# Reshaping a minibinder for a bacterial decarboxylase domain

A lone histidine sat on a helix of the target site, near an acidic glutamate and a greasy leucine. It belonged to an orotidine 5'-phosphate decarboxylase domain-containing protein from Alphaproteobacteria.

The target: MLLQVAFDKPEHLALLPQMKEFADIIEIGTPLLKRLGLSAITTARELCPDVMVLADTKTVDAGQFEADMVFGAGAAFMTVLSCASSATHEAVGKRAAAFGATVIVDTITESGKAELLPLNAVFPESFGYVAVHSPTDARLAGNTSTSHIDAVRKMHDRGFLVSLAGGIGPDTLEAVIAVEPEILVVGSAITESASPKEVTRWIRDRLLNPGRGWPWDRR

The starting 63-residue minibinder: MASAESRRRRRLLLRARRRVYRSMSPSEQRAYARYRPNGSPKSSFYKRFKRKVLRLFKKETSR

Co-folded model of the target and the binder:
Amino acid sequence: MLLQVAFDKPEHLALLPQMKEFADIIEIGTPLLKRLGLSAITTARELCPDVMVLADTKTVDAGQFEADMVFGAGAAFMTVLSCASSATHEAVGKRAAAFGATVIVDTITESGKAELLPLNAVFPESFGYVAVHSPTDARLAGNTSTSHIDAVRKMHDRGFLVSLAGGIGPDTLEAVIAVEPEILVVGSAITESASPKEVTRWIRDRLLNPGRGWPWDRR
Amino acid sequence: MASAESRRRRRLLLRARRRVYRSMSPSEQRAYARYRPNGSPKSSFYKRFKRKVLRLFKKETSR
Repeated sequence: MLLQVAFDKPEHLALLPQMKEFADIIEIGTPLLKRLGLSAITTARELCPDVMVLADTKTVDAGQFEADMVFGAGAAFMTVLSCASSATHEAVGKRAAAFGATVIVDTITESGKAELLPLNAVFPESFGYVAVHSPTDARLAGNTSTSHIDAVRKMHDRGFLVSLAGGIGPDTLEAVIAVEPEILVVGSAITESASPKEVTRWIRDRLLNPGRGWPWDRR
Repeated sequence: MASAESRRRRRLLLRARRRVYRSMSPSEQRAYARYRPNGSPKSSFYKRFKRKVLRLFKKETSR
């Protein structure tokens, strides 16, 4: 299980050196990309050269142009919306293959629906993961549903590798570890902490030691 | 557009990929995420991974 730390605010970039020991992936969040553009990617690459960088572009169109920009800046991942056209998926997929980079299919627009993807959905080989969300605005409005945990299981049953994001902190961590997403995304629980390095290390240690097996799956 | 059979085969390949991925150590899972061939077929890790996936895929489709 990989740990991805999400950065949404420019003032949090000063925390990047604290992340390099424990984070597998540094995410440049959509708001941060809108604020600073590609310089946020190159800054993360300079400060954390051994950590993979994700550009959370939420690309819906102009896929080749966006892929060339973020992969050219040194991102190892970008996000593309599931609702984007197949032409956009193919365009991004070709660029990802050329750069040796990975694409994450973002299902945020389908959050809370019974099916996050069409039953016959297929993606280019470079589309390595599907992102499942508890969306930010829904959480800020007081919606604390755990339906996204069940969605991880549904995506796993279809054979997808899953990135799980949204509302992950001390109270939800053990429940999300038990689901075993391939990537766990943590934002404000780290970046708004009094001790970001120690919280990151603590979460990393929990991912390595998830307790006594899978409590709801007797495989 | 891909045929219905082509789409089904890609889905079965995806399931085989996930089974192989779950059998890997944490460091191998990081290598999977961190490294993809940038037009190079000679990456030994990714080549070994795809070979395992293909073997499992062929087993699942040989019936």

Every structure here was predicted, and every outcome came from comparing modelled interfaces rather than from measurement. Each candidate was built on the best design so far, called the reference. Residues belong to the binder unless marked as the target's.

## Leucine in place of Pro26, serine in place of Asn38

With Leu26 and Ser38, interaction with the target was predicted to be favoured, and this candidate became the reference. Pro26, in the second helix, had no lasting contact, whereas leucine grazed the target's Met1, Leu2 and Leu208. In the loop, serine gave up Asn38's faint contact with target Ala97 and Phe99. Leucine may have suited its hydrophobic neighbours, but neither substitution was tested alone.

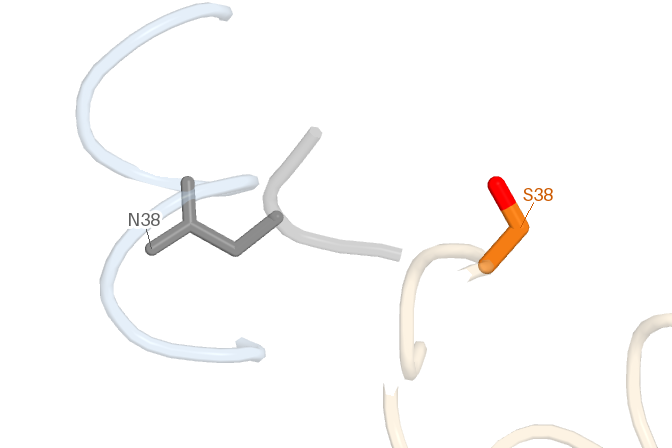
Serine (orange) in place of Asn38 (gray), with the old binder overlaid on the new pose and no target residue (blue in close-ups) near enough to draw. Throughout, dashed lines are the polar contacts of just the one model drawn; the discussion ignores those that don't recur across predictions.

## Phenylalanine in place of both Tyr21 and Leu26

The predicted outcome for the two phenylalanines was a loss of affinity. Phe21, in the first helix, kept tyrosine's packing against target Leu161 and Glu182, while Phe26 settled onto the patch that leucine had grazed. Arg22 stopped packing against target Glu180, but contacts were also gained, leaving the cause unclear.

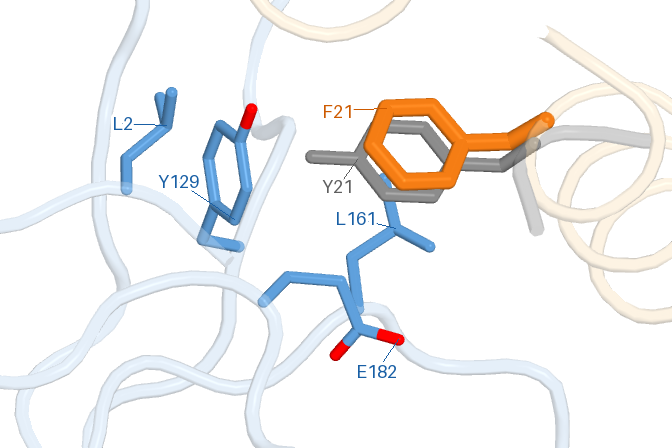
Phenylalanine in place of Tyr21, with target Leu2, Tyr129, Leu161 and Glu182.

## Tyrosine in place of Arg11, valine in place of Arg30

The takeaway for Tyr11 with Val30 was that modelled binding deteriorated sharply. Tyr11, in the first helix, rested against target Arg158, which arginine had only brushed. Val30, in the second, packed against target Leu2 but forfeited a salt bridge to target Asp24. Losing that charge pair plausibly outweighed any relief from repulsion by the target's nearby Arg204.

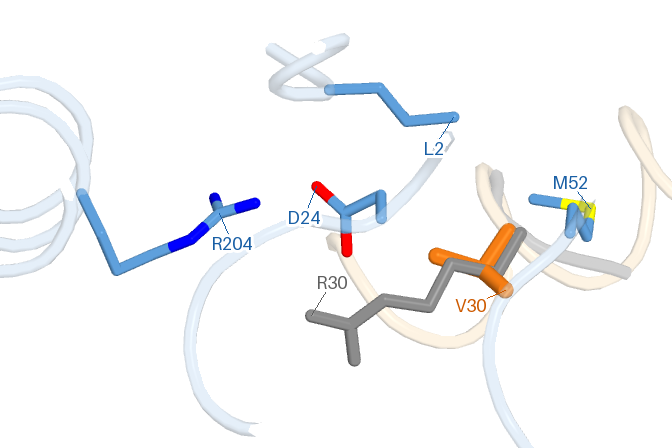
Valine in place of Arg30, with target Leu2, Asp24, Met52 and Arg204.

## Valine in place of Leu26, arginine in place of Tyr35

The candidate with Val26 and Arg35 was predicted to bind about as well as the reference, which stayed. Valine packed against target Leu208 alone. In the loop, Arg35 traded tyrosine's contact with target Ala101 for hydrogen bonds to the backbone of target Phe71, Ala75 and Phe99. Such bonds compete with water, which may have limited their value.

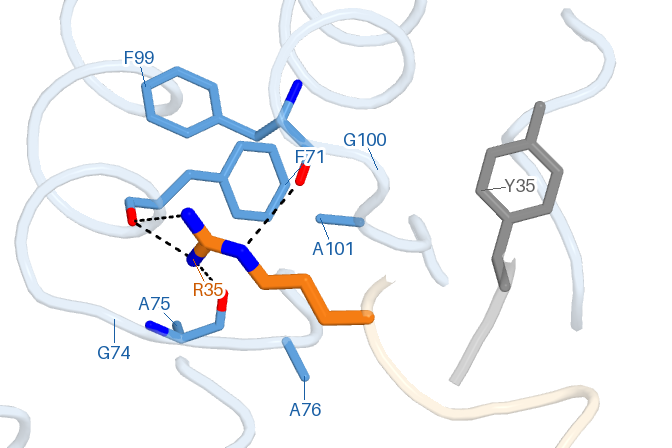
Arginine in place of Tyr35, with the old binder overlaid on the new pose near target Phe71, Ala75, Phe99 and Ala101.

## Lysine in place of Arg18, glycine in place of Ala33

With Lys18 and Gly33, the computed interaction was strongly disfavoured. From the first helix, Arg18 had hydrogen-bonded to the target's His156, lain across its His156, Gly159 and Leu161, and formed a salt bridge with its Glu182. The shorter lysine kept the packing and bonded to the histidine's backbone, but lost the bridge. In the second helix, glycine loosened alanine's fit against target Met52 and Phe77. Either loss could have mattered.

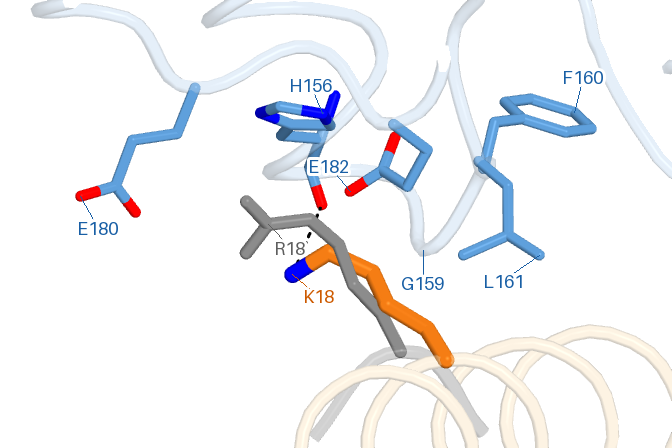
Lysine in place of Arg18, with target His156, Gly159, Leu161 and Glu182.

## Leucine in place of Arg18, lysine in place of Arg34

Leu18 with Lys34 brought a predicted loss of affinity. The binder adopted a different pose, with Leu18 against target Met52 and Phe77, away from arginine's polar partners. Lys34, in the second helix, lost Arg34's packing against target Met52. The move suggested that Arg18's polar bonds had helped position the binder.

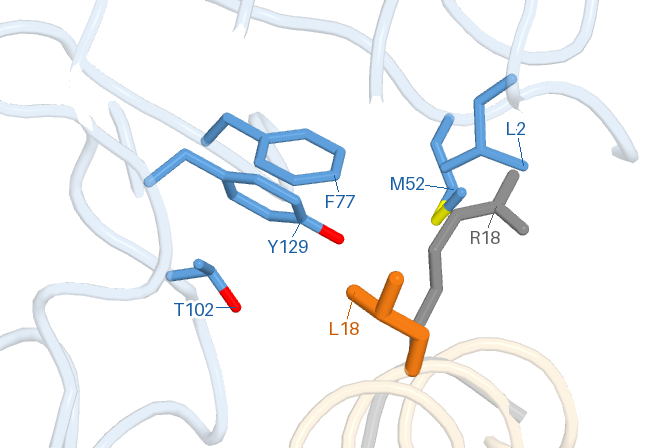
Leucine in place of Arg18, with the old binder overlaid on the new pose near target Met52 and Phe77.

## Glycine in place of Arg18, aspartate in place of Arg34

For Gly18 with Asp34, predicted binding deteriorated severely. The binder could not be placed reliably, so the new contacts were unknown. Glycine removed the side chain that had reached target His156 and Glu182, while aspartate reversed a charge beside target Met52. Both were plausible liabilities.

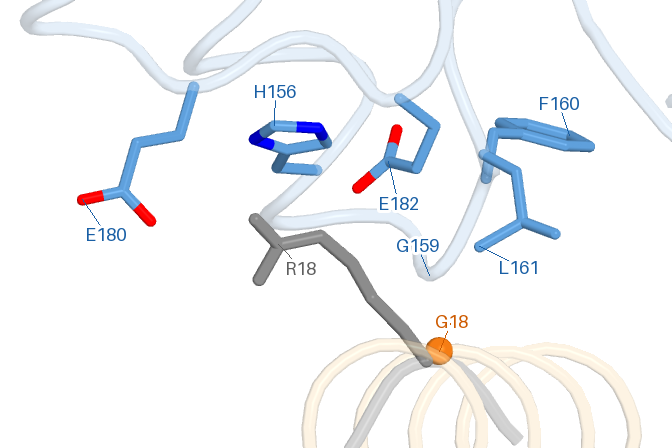
Glycine in place of Arg18, with target His156, Leu161 and Glu182.

## Leucine in place of Arg11, proline in place of Arg36

The candidate with Leu11 and Pro36 was a stronger predicted binder and became the reference. Both arginines had only skimmed the surface. Leu11 now packed against target Arg158, and Pro36, in the loop, against target Gly100 and Ala101. Ser38 also reached target Glu125 and Ser126. Removing a positive charge beside a target arginine may have helped, as may stiffening the loop.

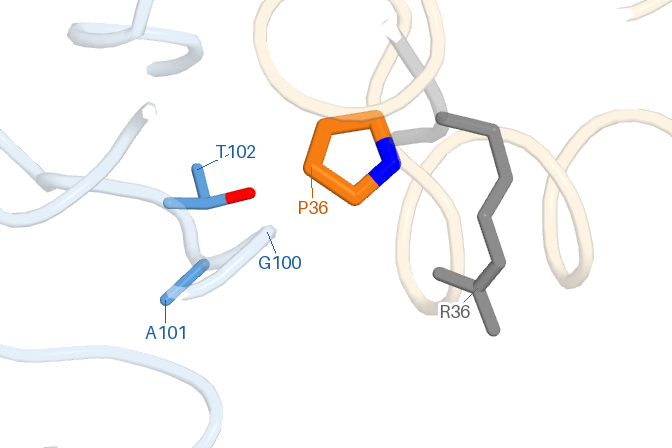
Proline in place of Arg36, with the old binder overlaid on the new pose near target Gly100, Ala101 and Thr102.

## Tyrosine in place of Arg18, glycine in place of Ala33

With Tyr18 and Gly33, interaction was predicted to be heavily disfavoured. No trustworthy pose emerged. Tyrosine lacked the charge to pair with target Glu182, and glycine lacked the methyl group that had rested on target Met52, so either could have undermined the fit.

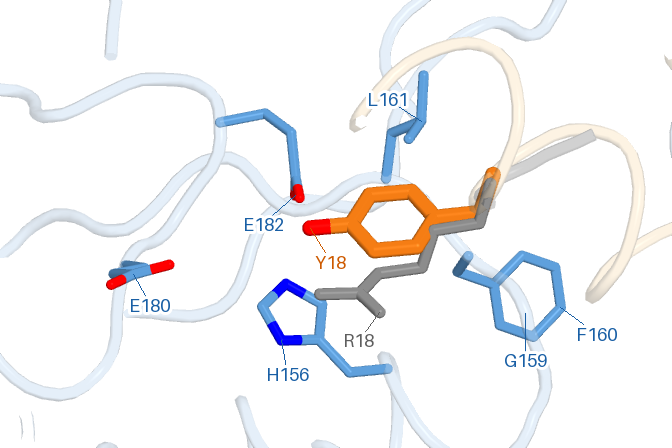
Tyrosine in place of Arg18, overlaid on the earlier design's pose near target His156, Leu161 and Glu182.

## Lysine in place of Arg22, arginine in place of Lys50

The predicted outcome for Lys22 with Arg50 was a gain of affinity, and both were carried forward. Lys22, in the first helix, preserved the salt bridge to target Glu180. Position 50, in the third, held no stable contact in either the reference or the candidate. The contacts did not explain the gain.

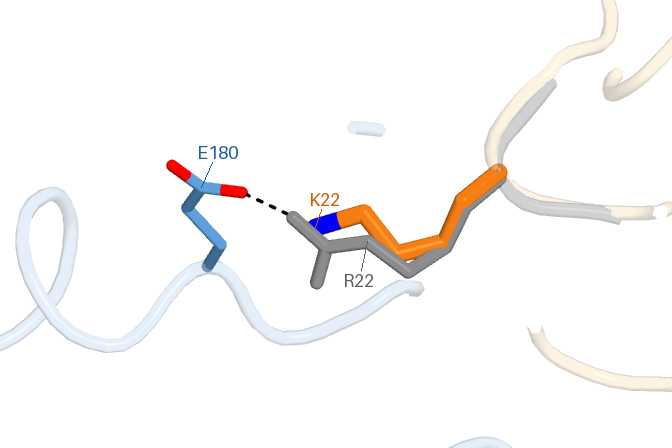
Lysine in place of Arg22, with target Glu180.

## Lysine in place of Ser23, phenylalanine in place of Tyr32

The takeaway for Lys23 with Phe32 was that computed binding deteriorated. Position 23, in the first helix, stayed off the target, while Phe32, in the second, kept tyrosine's contact with target Leu161. Arg30 no longer packed against target Leu2, but the substituted positions themselves offered no explanation.

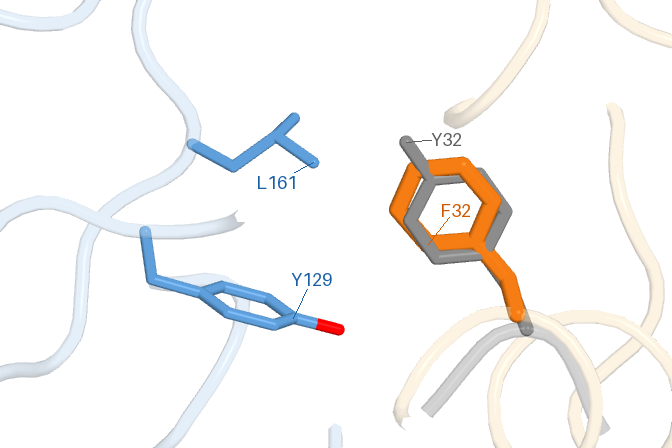
Phenylalanine in place of Tyr32, with target Tyr129 and Leu161.

## Leucine in place of Ala2, glycine in place of Tyr35

The candidate with Leu2 and Gly35 was a weaker predicted binder than the reference. Position 2, at the start of the first helix, remained out of contact. Tyr35 by now had no steady partner, and glycine only brushed target Gly100 and Thr102. Pro36 slipped off target Ala101 and Ser38 off target Glu125, perhaps because glycine loosened the loop.

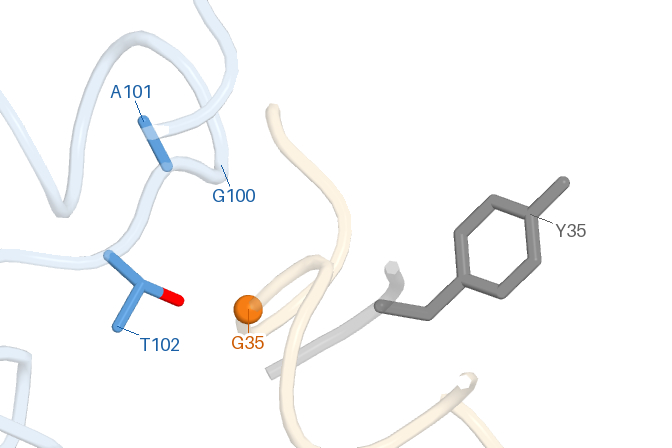
Glycine in place of Tyr35, with target Gly100, Ala101 and Thr102.

## Phenylalanine in place of Tyr32, glycine in place of Tyr35

With Phe32 and Gly35 together, the modelled interaction was disfavoured. Phe32 added packing against target Tyr129, Gly35 grazed target Gly100, and Ala33 gained contacts. Yet Pro36 again left target Ala101, and Ser38 left target Glu125 and Ser126. The repetition hinted that Tyr35 supported the loop's shape.

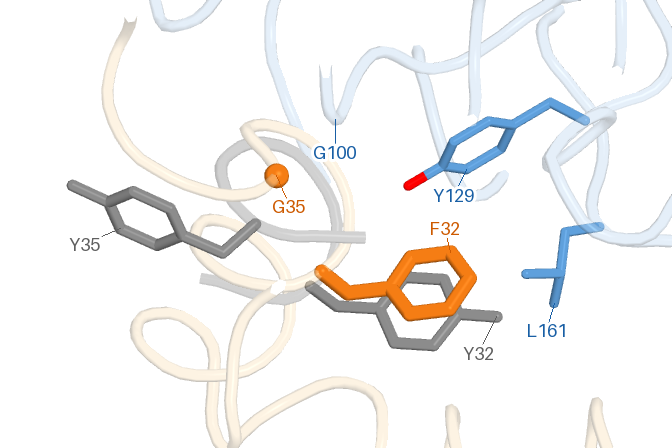
Phenylalanine in place of Tyr32 and glycine in place of Tyr35, with target Gly100, Tyr129 and Leu161.

## Leucine in place of Arg10, proline in place of Ser44

Leu10 with Pro44 gave a predicted loss of affinity. Arg10, in the first helix, had lain against target Val122, which leucine scarcely reached. Position 44 had no lasting contact before or after, although proline might have disturbed the third helix.

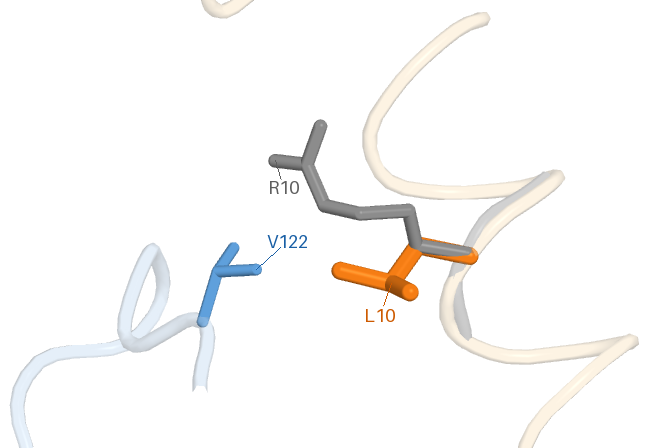
Leucine in place of Arg10, with target Val122.

## Leucine in place of Arg10, glutamate in place of Ser27

For Leu10 with Glu27, predicted binding deteriorated. This time leucine packed against target Asn120 and Val122, while position 27, in the second helix, stayed clear of the target. Poor leucine packing therefore could not explain both Leu10 results. Arginine's charge may have mattered, but it was never tested separately.

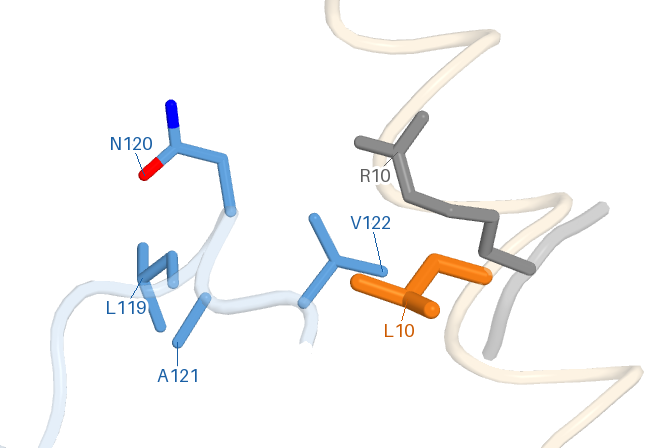
Leucine in place of Arg10, with target Leu119, Asn120, Ala121 and Val122.

## The final design

The best design combined Leu11, Lys22, Leu26, Pro36, Ser38 and Arg50. It was predicted to bind far better than the start, with a confidently modelled interface.

Its sequence: MASAESRRRRLLLLRARRRVYKSMSLSEQRAYARYPPSGSPKSSFYKRFRRKVLRLFKKETSR

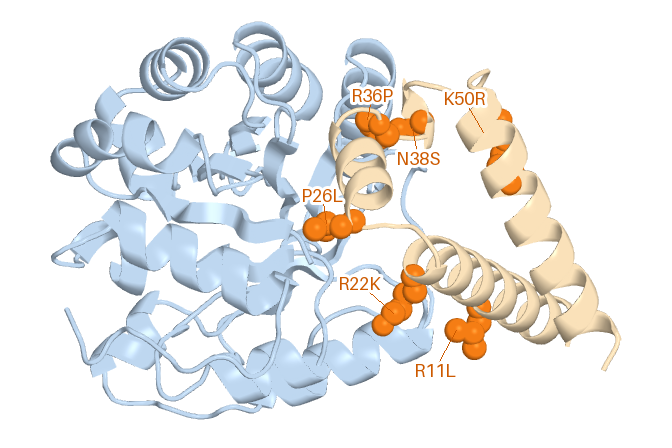
The final complex, with the target pale blue, the binder pale orange and the substituted side chains as orange spheres.

## What this target wanted from a binder

The predictions favoured arginine at position 18, joining a hydrogen bond to target His156, packing against target Gly159 and Leu161, and a salt bridge to target Glu182. Every candidate that replaced it fared worse, though each carried a second substitution. Positive side chains at positions 22 and 30 paired with target Glu180 and Asp24.

Around those charges, the favoured design relied on close packing: Arg10 against target Val122, Leu11 against target Arg158, Leu14 against target Phe160, Tyr21 and Tyr32 against target Leu161, Ala33 and Arg34 against target Met52, and Pro36 against target Gly100 and Ala101.

Within the limits of paired substitutions, the predictions argued against glycine at 33 or 35, phenylalanine at 21 or 32, leucine at 10, and trading a salt bridge for hydrophobic contact.